Nanobody design against a Planctomycetaceae STAS protein

The starting design was a nanobody (VHH) that rested mainly on helices of its target, the sulfate transporter/antisigma-factor antagonist STAS from Planctomycetaceae. All structures and outcomes here were computed, and none was measured experimentally. Residues are numbered sequentially along each chain, not by an antibody convention.

Target sequence: MARHLKIFSVEKAAPHLYVTPNGQGASFRYADLQMESNYVRTLVADAKCPYLIIDLSNMTYFGSEFIGALITLGREKKNRGGKVAICAANDNMYDVLKGMSLFKLWPYYASREEAVAAFAAD

Starting nanobody: QVQLQESGGGLVQPGGSLRLSCAASGRISSGDMYSWFRQAPGKEREFVAVAIVFWDIEFYADSVQGRFTVSRDDAKNTVYLQMNSLKPEDTAVYYCAIGRPGGSGRLFSYWGQGTQVTVSS

Computed backbone of the complex, before any changes:
Amino acid sequence: MARHLKIFSVEKAAPHLYVTPNGQGASFRYADLQMESNYVRTLVADAKCPYLIIDLSNMTYFGSEFIGALITLGREKKNRGGKVAICAANDNMYDVLKGMSLFKLWPYYASREEAVAAFAAD
Amino acid sequence: QVQLQESGGGLVQPGGSLRLSCAASGRISSGDMYSWFRQAPGKEREFVAVAIVFWDIEFYADSVQGRFTVSRDDAKNTVYLQMNSLKPEDTAVYYCAIGRPGGSGRLFSYWGQGTQVTVSS
Repeated sequence: MARHLKIFSVEKAAPHLYVTPNGQGASFRYADLQMESNYVRTLVADAKCPYLIIDLSNMTYFGSEFIGALITLGREKKNRGGKVAICAANDNMYDVLKGMSLFKLWPYYASREEAVAAFAAD
Repeated sequence: QVQLQESGGGLVQPGGSLRLSCAASGRISSGDMYSWFRQAPGKEREFVAVAIVFWDIEFYADSVQGRFTVSRDDAKNTVYLQMNSLKPEDTAVYYCAIGRPGGSGRLFSYWGQGTQVTVSS
């Protein structure tokens, strides 16, 4: 059964999986975040899309719960031998993630298109 | 308001171990991140480890992955950093921090005074 997601937008375009969190603030229910994150993690586990692209273009604010969700998704893909990229963060979000050294594990690109190009040059 | 007090630093030989503690004096919510940073003389402060309460997960800088473990004791409002297989490049002042990342660009809101760790060859 196809899931209607409120927090994440997911697009499969093999070999890429695009995950776009839609967070304009902390107005969602934590149970919904947990449920959607677990569902998206099952999609990330699918070997048909070895490249995960986490697109932050629709995030203007997030708390530790979103940062944790992104970490769990990236770990799921990496544990299955895939690759992860993060893209399109605004300046504030970029600074937070860079300050946590996240980009040393998963490379950052300005756009989806740049992430795709980088994976193609692999 | 949260006040943080680190302890457990000291001088240790390469390959040795230390356990740092960070006691928090205020209430800590499930939305917080409990983290450790370090700063060597003449260098920028760098991230070491974080415990993310909501997901009950930990995340580490590459340079310490597999050697350091962050943990917490919620009953004591205390965060720990267990440091094993220490190397001279781990020499730094270690800071405990608790924060809520947000739209302001601030990574963490509350910081301790720091504790010195020296790994002497």

CDR2 supplied much of the interface. Its W55 lay against target L33, Q34, S37, E65, G68 and A69 and hydrogen-bonded to the E65 backbone, while binder I52, I57 and F59 covered a largely nonpolar surface including target I67, G68, I71, L102 and L105. Binder M33 in CDR1 and F47 in the framework met target M100, and CDR3 reached target G63, N92 and V96. Each candidate was made from the best design so far, the incumbent, and compared with it.

The first candidate carried I52L/F59Y in CDR2, which left the predicted interaction undisturbed. Binder I52 had touched target S64, I67 and G68, whereas leucine kept only I67. At position 59, tyrosine exchanged packing against target I71, L102 and L105 for a hydrogen bond to the target M100 backbone. New backbone bonds from binder G31 to target Y30 and from binder G102 to target E65 may have helped offset the lost packing. The starting design remained the incumbent.

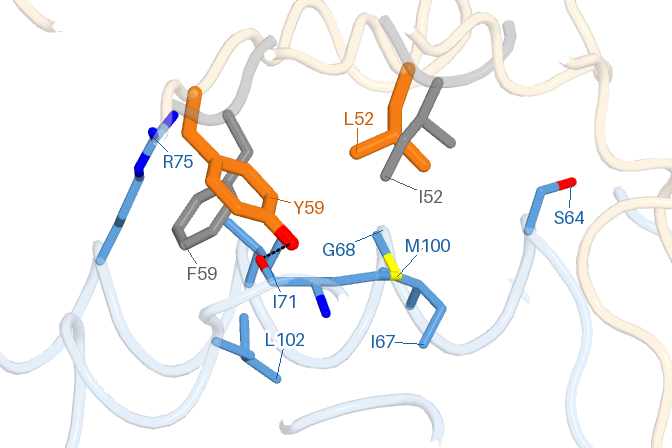
I52L/F59Y, with old side chains in gray, new ones in orange, and target residues including I67, I71 and M100 in blue. Only one of the repeated predictions is pictured each time, with dashes for its possible hydrogen bonds; the discussion ignores those that don't recur across predictions.

Predicted affinity after G103S/S104A in CDR3 stood level with that of the incumbent. Binder G103 had only grazed target Y61, and binder S104 had only grazed target N92. Neither replacement made a lasting contact, so there was apparently little to lose, and the pair was not kept.

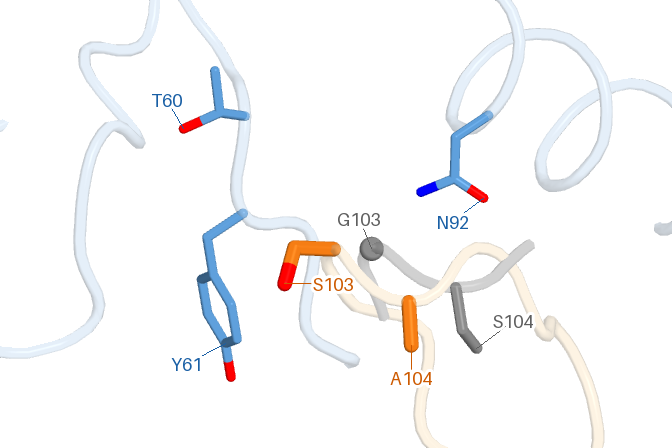
G103S/S104A beside target T60, Y61 and N92.

Following P101H in CDR3, the modelled complex was more stable. Proline had rested on target G63, while histidine lay against target Y61. An imidazole ring can pack well with a tyrosine, and removing proline also frees the backbone, so either effect may have helped. Although binder W55 lost its contact with target L33, this candidate became the incumbent.

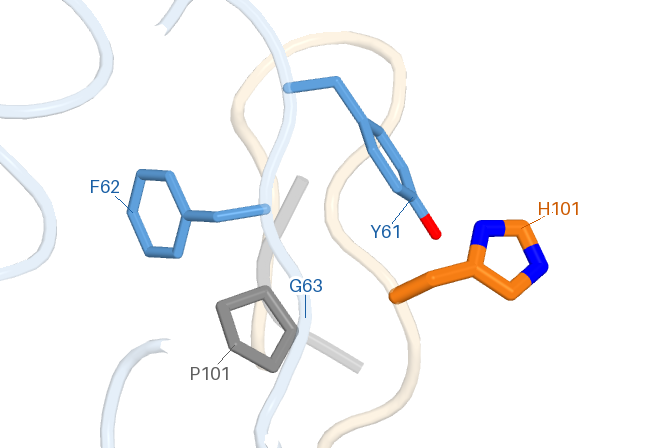
P101H near target Y61, F62 and G63, with the old binder overlaid on the new pose.

Against the target, the I52F/F54L variant in CDR2 was predicted to perform better than the incumbent. Binder I52 had been touching target S64 and G68, and phenylalanine now covered I67, G68 and I71. A glycine in a helix leaves room on its surface, and with isoleucines alongside, that spot plausibly suited a broad nonpolar ring. Leucine at 54 kept the contact with target Y30 and traded E65 for Q34, to which its backbone also hydrogen-bonded. Binder W55 gained target L33 and T72, and binder G99 made a backbone bond to target S64, though binder H101 left target Y61. Neither mutation was tested alone, and both were carried forward.

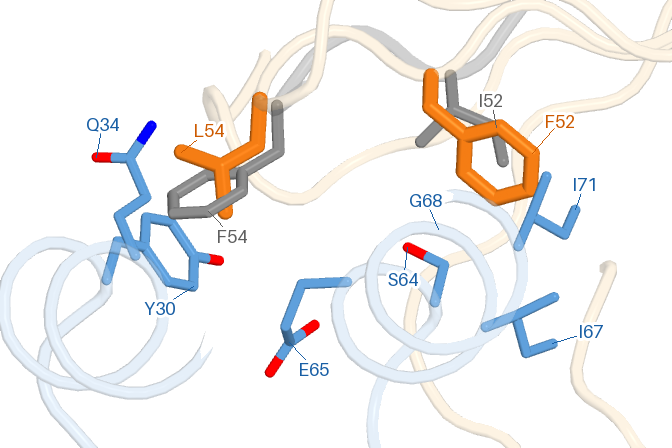
I52F/F54L with target Y30, Q34, I67, G68 and I71 among the surrounding residues.

With G103S alone in CDR3, the computed interaction was essentially unchanged. Glycine had made a backbone hydrogen bond to target N92, and serine instead leaned on target Y61. The bond from binder G99 to target S64 also disappeared. The exchange seemed to balance out, and the incumbent stayed.

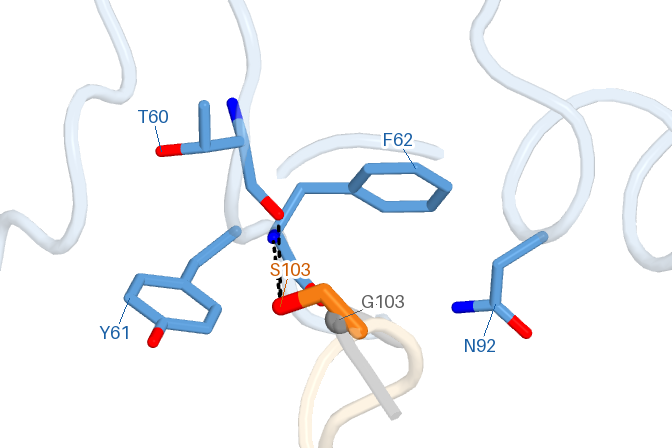
G103S alongside target T60, Y61, F62 and N92.

Expected affinity after G99Q/G102M in CDR3 fell below that of the incumbent. The backbones of binder G99 and G102 had bonded to target S64 and F62, respectively. Glutamine merely brushed S64, and methionine found no consistent partner. Neighbouring binder R100 and G103 lost their backbone bonds too, and new packing on target G63 did not compensate. The glycines may have allowed a loop shape that larger residues disfavored, and both were retained.

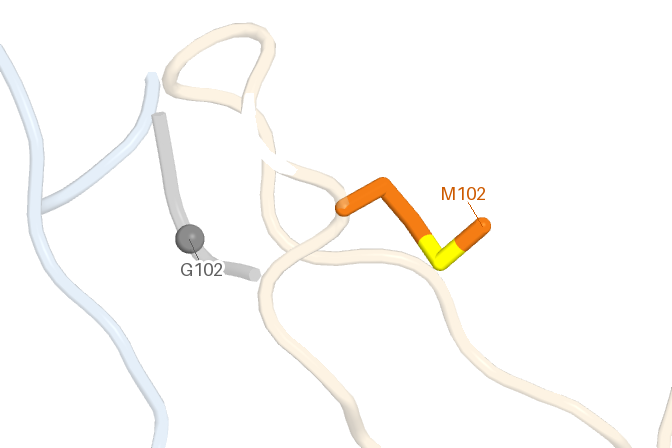
G102M, with the old binder superimposed on the new pose and no target residue near enough to draw.

Following W55R/G102D, in CDR2 and CDR3, the complex was predicted to be far less stable. Binder W55 had spanned the target helices bearing L33 and A69, and binder G102 had bonded backbone to backbone with target F62. The candidate could not be placed reliably, so its contacts were unknown. Putting a charge where a large ring had packed was a plausible cause, but the aspartate could also have contributed. The pair was dropped.

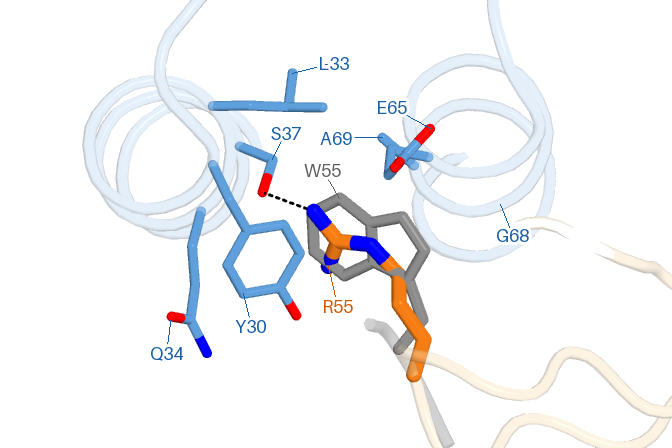
W55R with target residues including L33, Q34, S37, E65 and A69.

The F59W variant in CDR2 performed on par with the incumbent in the predictions. Phenylalanine had contacted target I71, S101, L102 and L105. Tryptophan gave up S101, reached target W106 and hydrogen-bonded to the target M100 backbone. This nonpolar patch appeared to accept a larger aromatic without rewarding it, so binder F59 stayed.

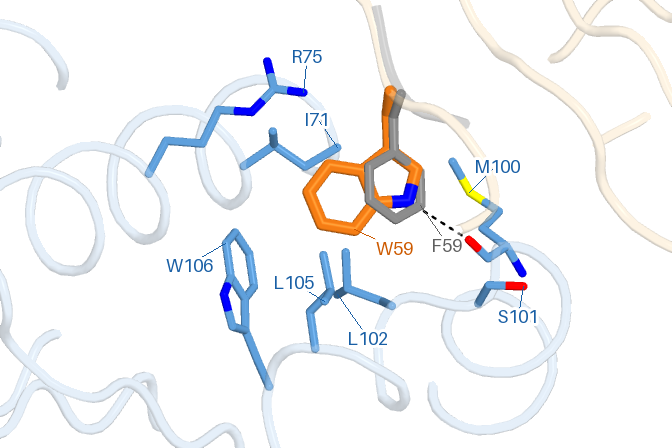
F59W among target I71, M100, L102, L105 and W106.

R100Y in CDR3 neither reinforced nor undermined the modelled interaction. Arginine had bonded to target S64 backbone to backbone, and tyrosine held no regular contact. Binder G99, G102 and G103 also lost backbone bonds, while binder H101 gained a hydrogen bond to target E65 and binder L107 settled on target G63. The loop seemed to have found an equally serviceable arrangement, and the mutation was not adopted.

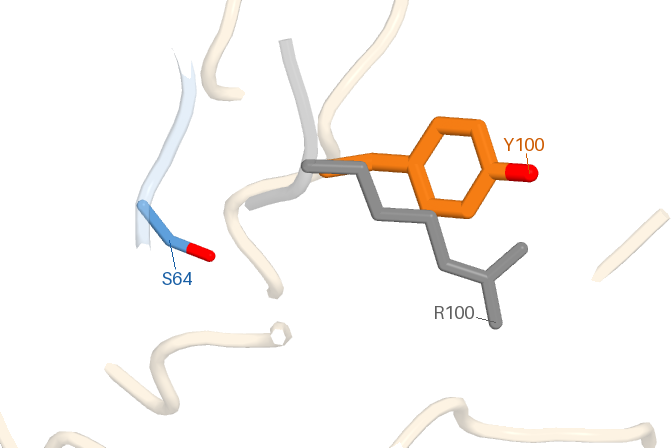
R100Y next to target S64.

Predicted affinity after L54F/W55F in CDR2 stood far below that of the incumbent. Position 54 lost its packing and backbone bond with target Q34, touching Y30, L33 and E65 as phenylalanine. At 55, the smaller ring no longer reached target Q34 or T72, and the hydrogen bond to the E65 backbone vanished. Phenylalanine lacks the NH of tryptophan's indole, so an aromatic ring alone may not have sufficed, although the two mutations were not separated. The incumbent was unchanged.

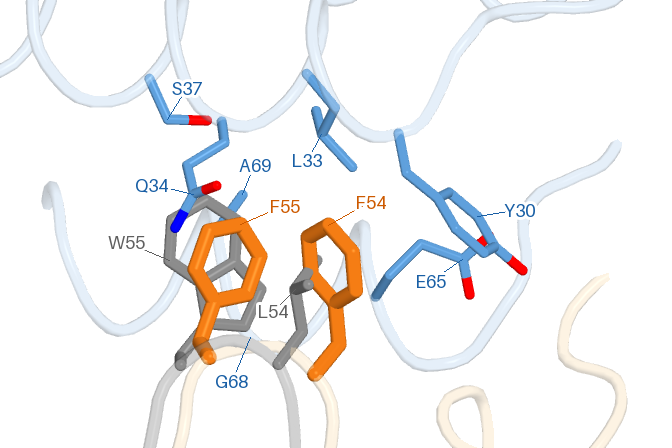
L54F/W55F facing target Y30, L33, Q34, S37 and E65.

Following G31D in CDR1, the computed complex was less stable. Aspartate preserved the backbone hydrogen bond that glycine had made to target S64, but binder G99 lost its own bond to that serine. That loss had also occurred in neutral candidates, so the contacts did not explain the result. Repulsion from nearby target E65 or reduced backbone freedom might have been responsible. Glycine was kept.

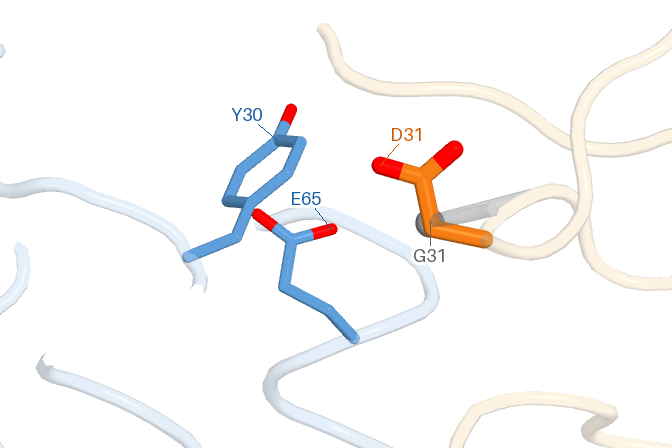
G31D near target Y30 and E65.

Against the target, the W55M/F59R variant in CDR2 was expected to perform far worse than the incumbent. It removed both the ring that bridged the target's L33 and A69 helices and the ring that covered target I71, L102 and L105. No trustworthy binding geometry emerged. Methionine cannot supply the indole hydrogen bond, and arginine is a poor match for a leucine-rich surface, so either could have done the damage. Neither was carried forward.

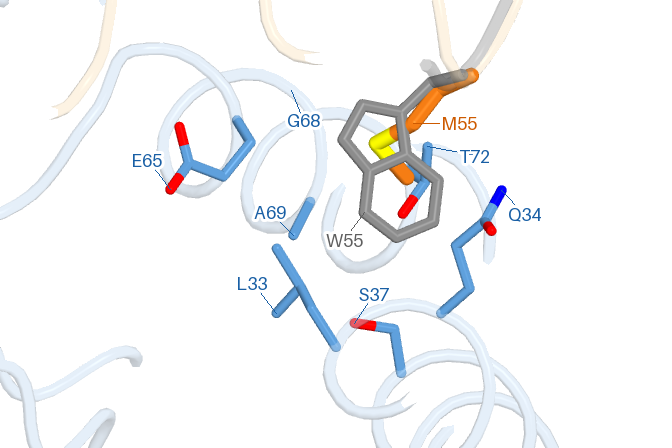
W55M laid onto the earlier design's pose, with target L33, Q34, E65, A69 and T72.

Due to F52V/G99T, in CDR2 and CDR3, the predicted interaction was severely undermined. Binder F52 had covered target I67, G68 and I71, and the binder G99 backbone had bonded to target S64. The candidate's position was too uncertain to assign new contacts. Valine was perhaps too short to fill the ring's place, and branched threonine may have strained the loop. The incumbent stood.

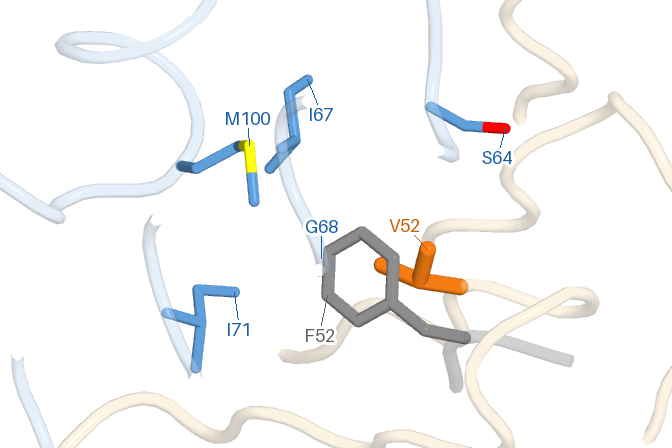
F52V with target S64, I67, G68, I71 and M100.

Modelled affinity after V50R/R100N, in CDR2 and CDR3, was far lower than the incumbent's. Arginine at 50 still touched target M100, as valine had. Asparagine at 100 kept a bond to the target S64 backbone and added hydrogen bonds to S64 and E65. However, binder F47 lost target M100, and binder F59 lost target L102. A charge beside this nonpolar patch may have cost more than the polar contacts returned, and the pair was discarded.

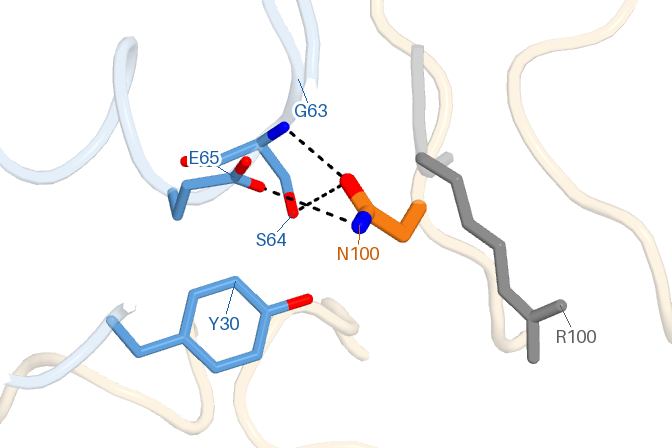
R100N beside target Y30, G63, S64 and E65.

Following S30G/G103V, in CDR1 and CDR3, the complex was computed to be more stable. Binder S30 had scarcely reached target Y30, and glycine made no persistent contact. Valine gave up the backbone bond from binder G103 to target N92 and only skimmed target Y61, F62 and G63. These contacts did not explain the gain, which may have come from the loops resettling. Binder D32 now packed against and hydrogen-bonded to target S64, and the binder G102 backbone bonded to target E65, while binder G31 let go of target S64 and binder L54 of target Q34. This candidate became the incumbent.

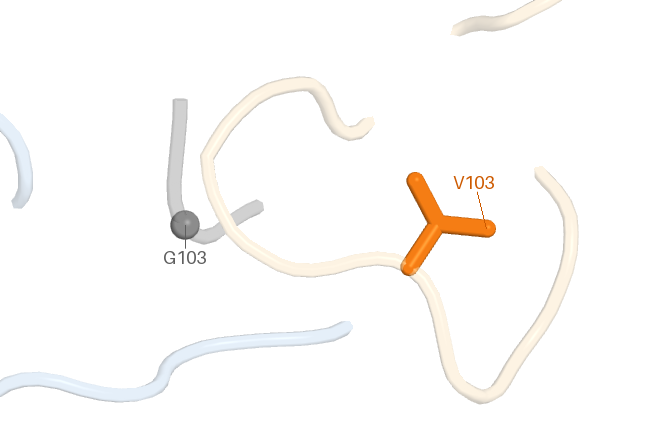
G103V, with the old binder overlaid on the new pose and no target residue within drawing distance.

Against the target, the D32R/W55L variant, in CDR1 and CDR2, was predicted to perform worse than the incumbent. Arginine replaced the aspartate's contacts with target S64 by a backbone bond to target E65. Leucine retained only target Q34 and A69 from the tryptophan's broad footprint and lacked its hydrogen bond. The backbones of binder V53 and L54 picked up target E65, but binder G102 and S104 lost their bonds to the target. Reduced packing at 55 probably contributed, and neither mutation was kept.

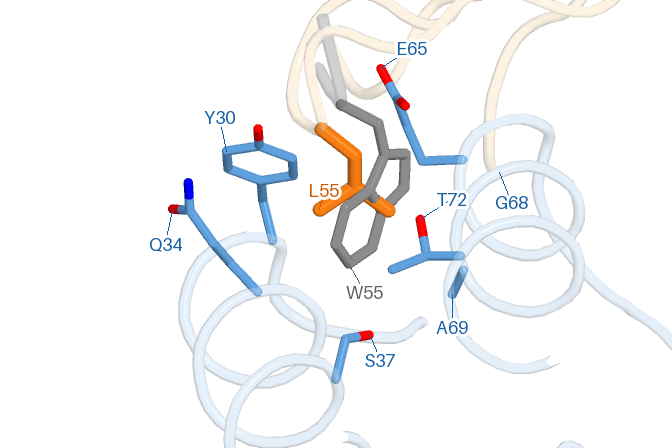
W55L with target Y30, Q34, S37, E65, A69 and T72.

The best design overall carried S30G/I52F/F54L/P101H/G103V. It was predicted to bind far better than the starting nanobody, with a confidently modelled interface.

Final nanobody: QVQLQESGGGLVQPGGSLRLSCAASGRISGGDMYSWFRQAPGKEREFVAVAFVLWDIEFYADSVQGRFTVSRDDAKNTVYLQMNSLKPEDTAVYYCAIGRHGVSGRLFSYWGQGTQVTVSS

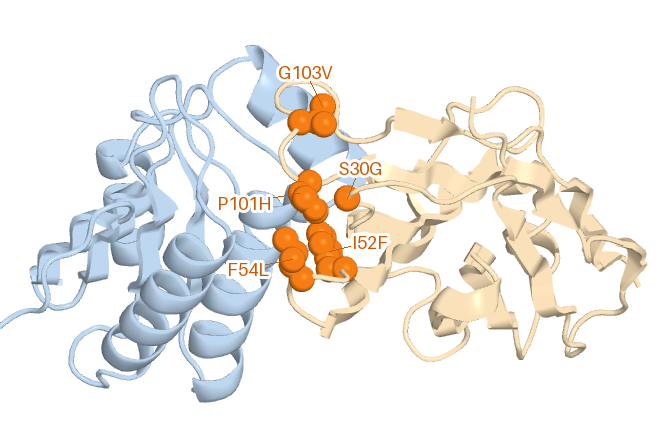
The whole final complex, with the target in pale blue, the binder in pale orange and side chains that differ from the start as orange spheres.

For this target, the predictions favored an aromatic, largely nonpolar CDR2. Tryptophan at binder position 55 bridged two helices and bonded to the target E65 backbone, and every candidate replacing it fared worse, though each carried a second mutation. Phenylalanine at 52 over target I67, G68 and I71 was favored together with leucine at 54 against target Y30. Position 59, facing target I71, L102 and L105, tolerated other aromatics. Binder M33, F47, I57 and L107 completed the nonpolar contact but were never varied.

Around target F62, S64 and E65, the favored design used hydrogen bonds from small residues, namely binder S104, D32 and G102. The predictions also favored glycine at binder positions 31 and 99, histidine over proline at 101, and G30 paired with V103. They argued against aspartate at 31 and, on the evidence of paired mutations, against shrinking 52 to valine, putting arginine at 50, 55 or 59, or enlarging the glycines at 99 and 102.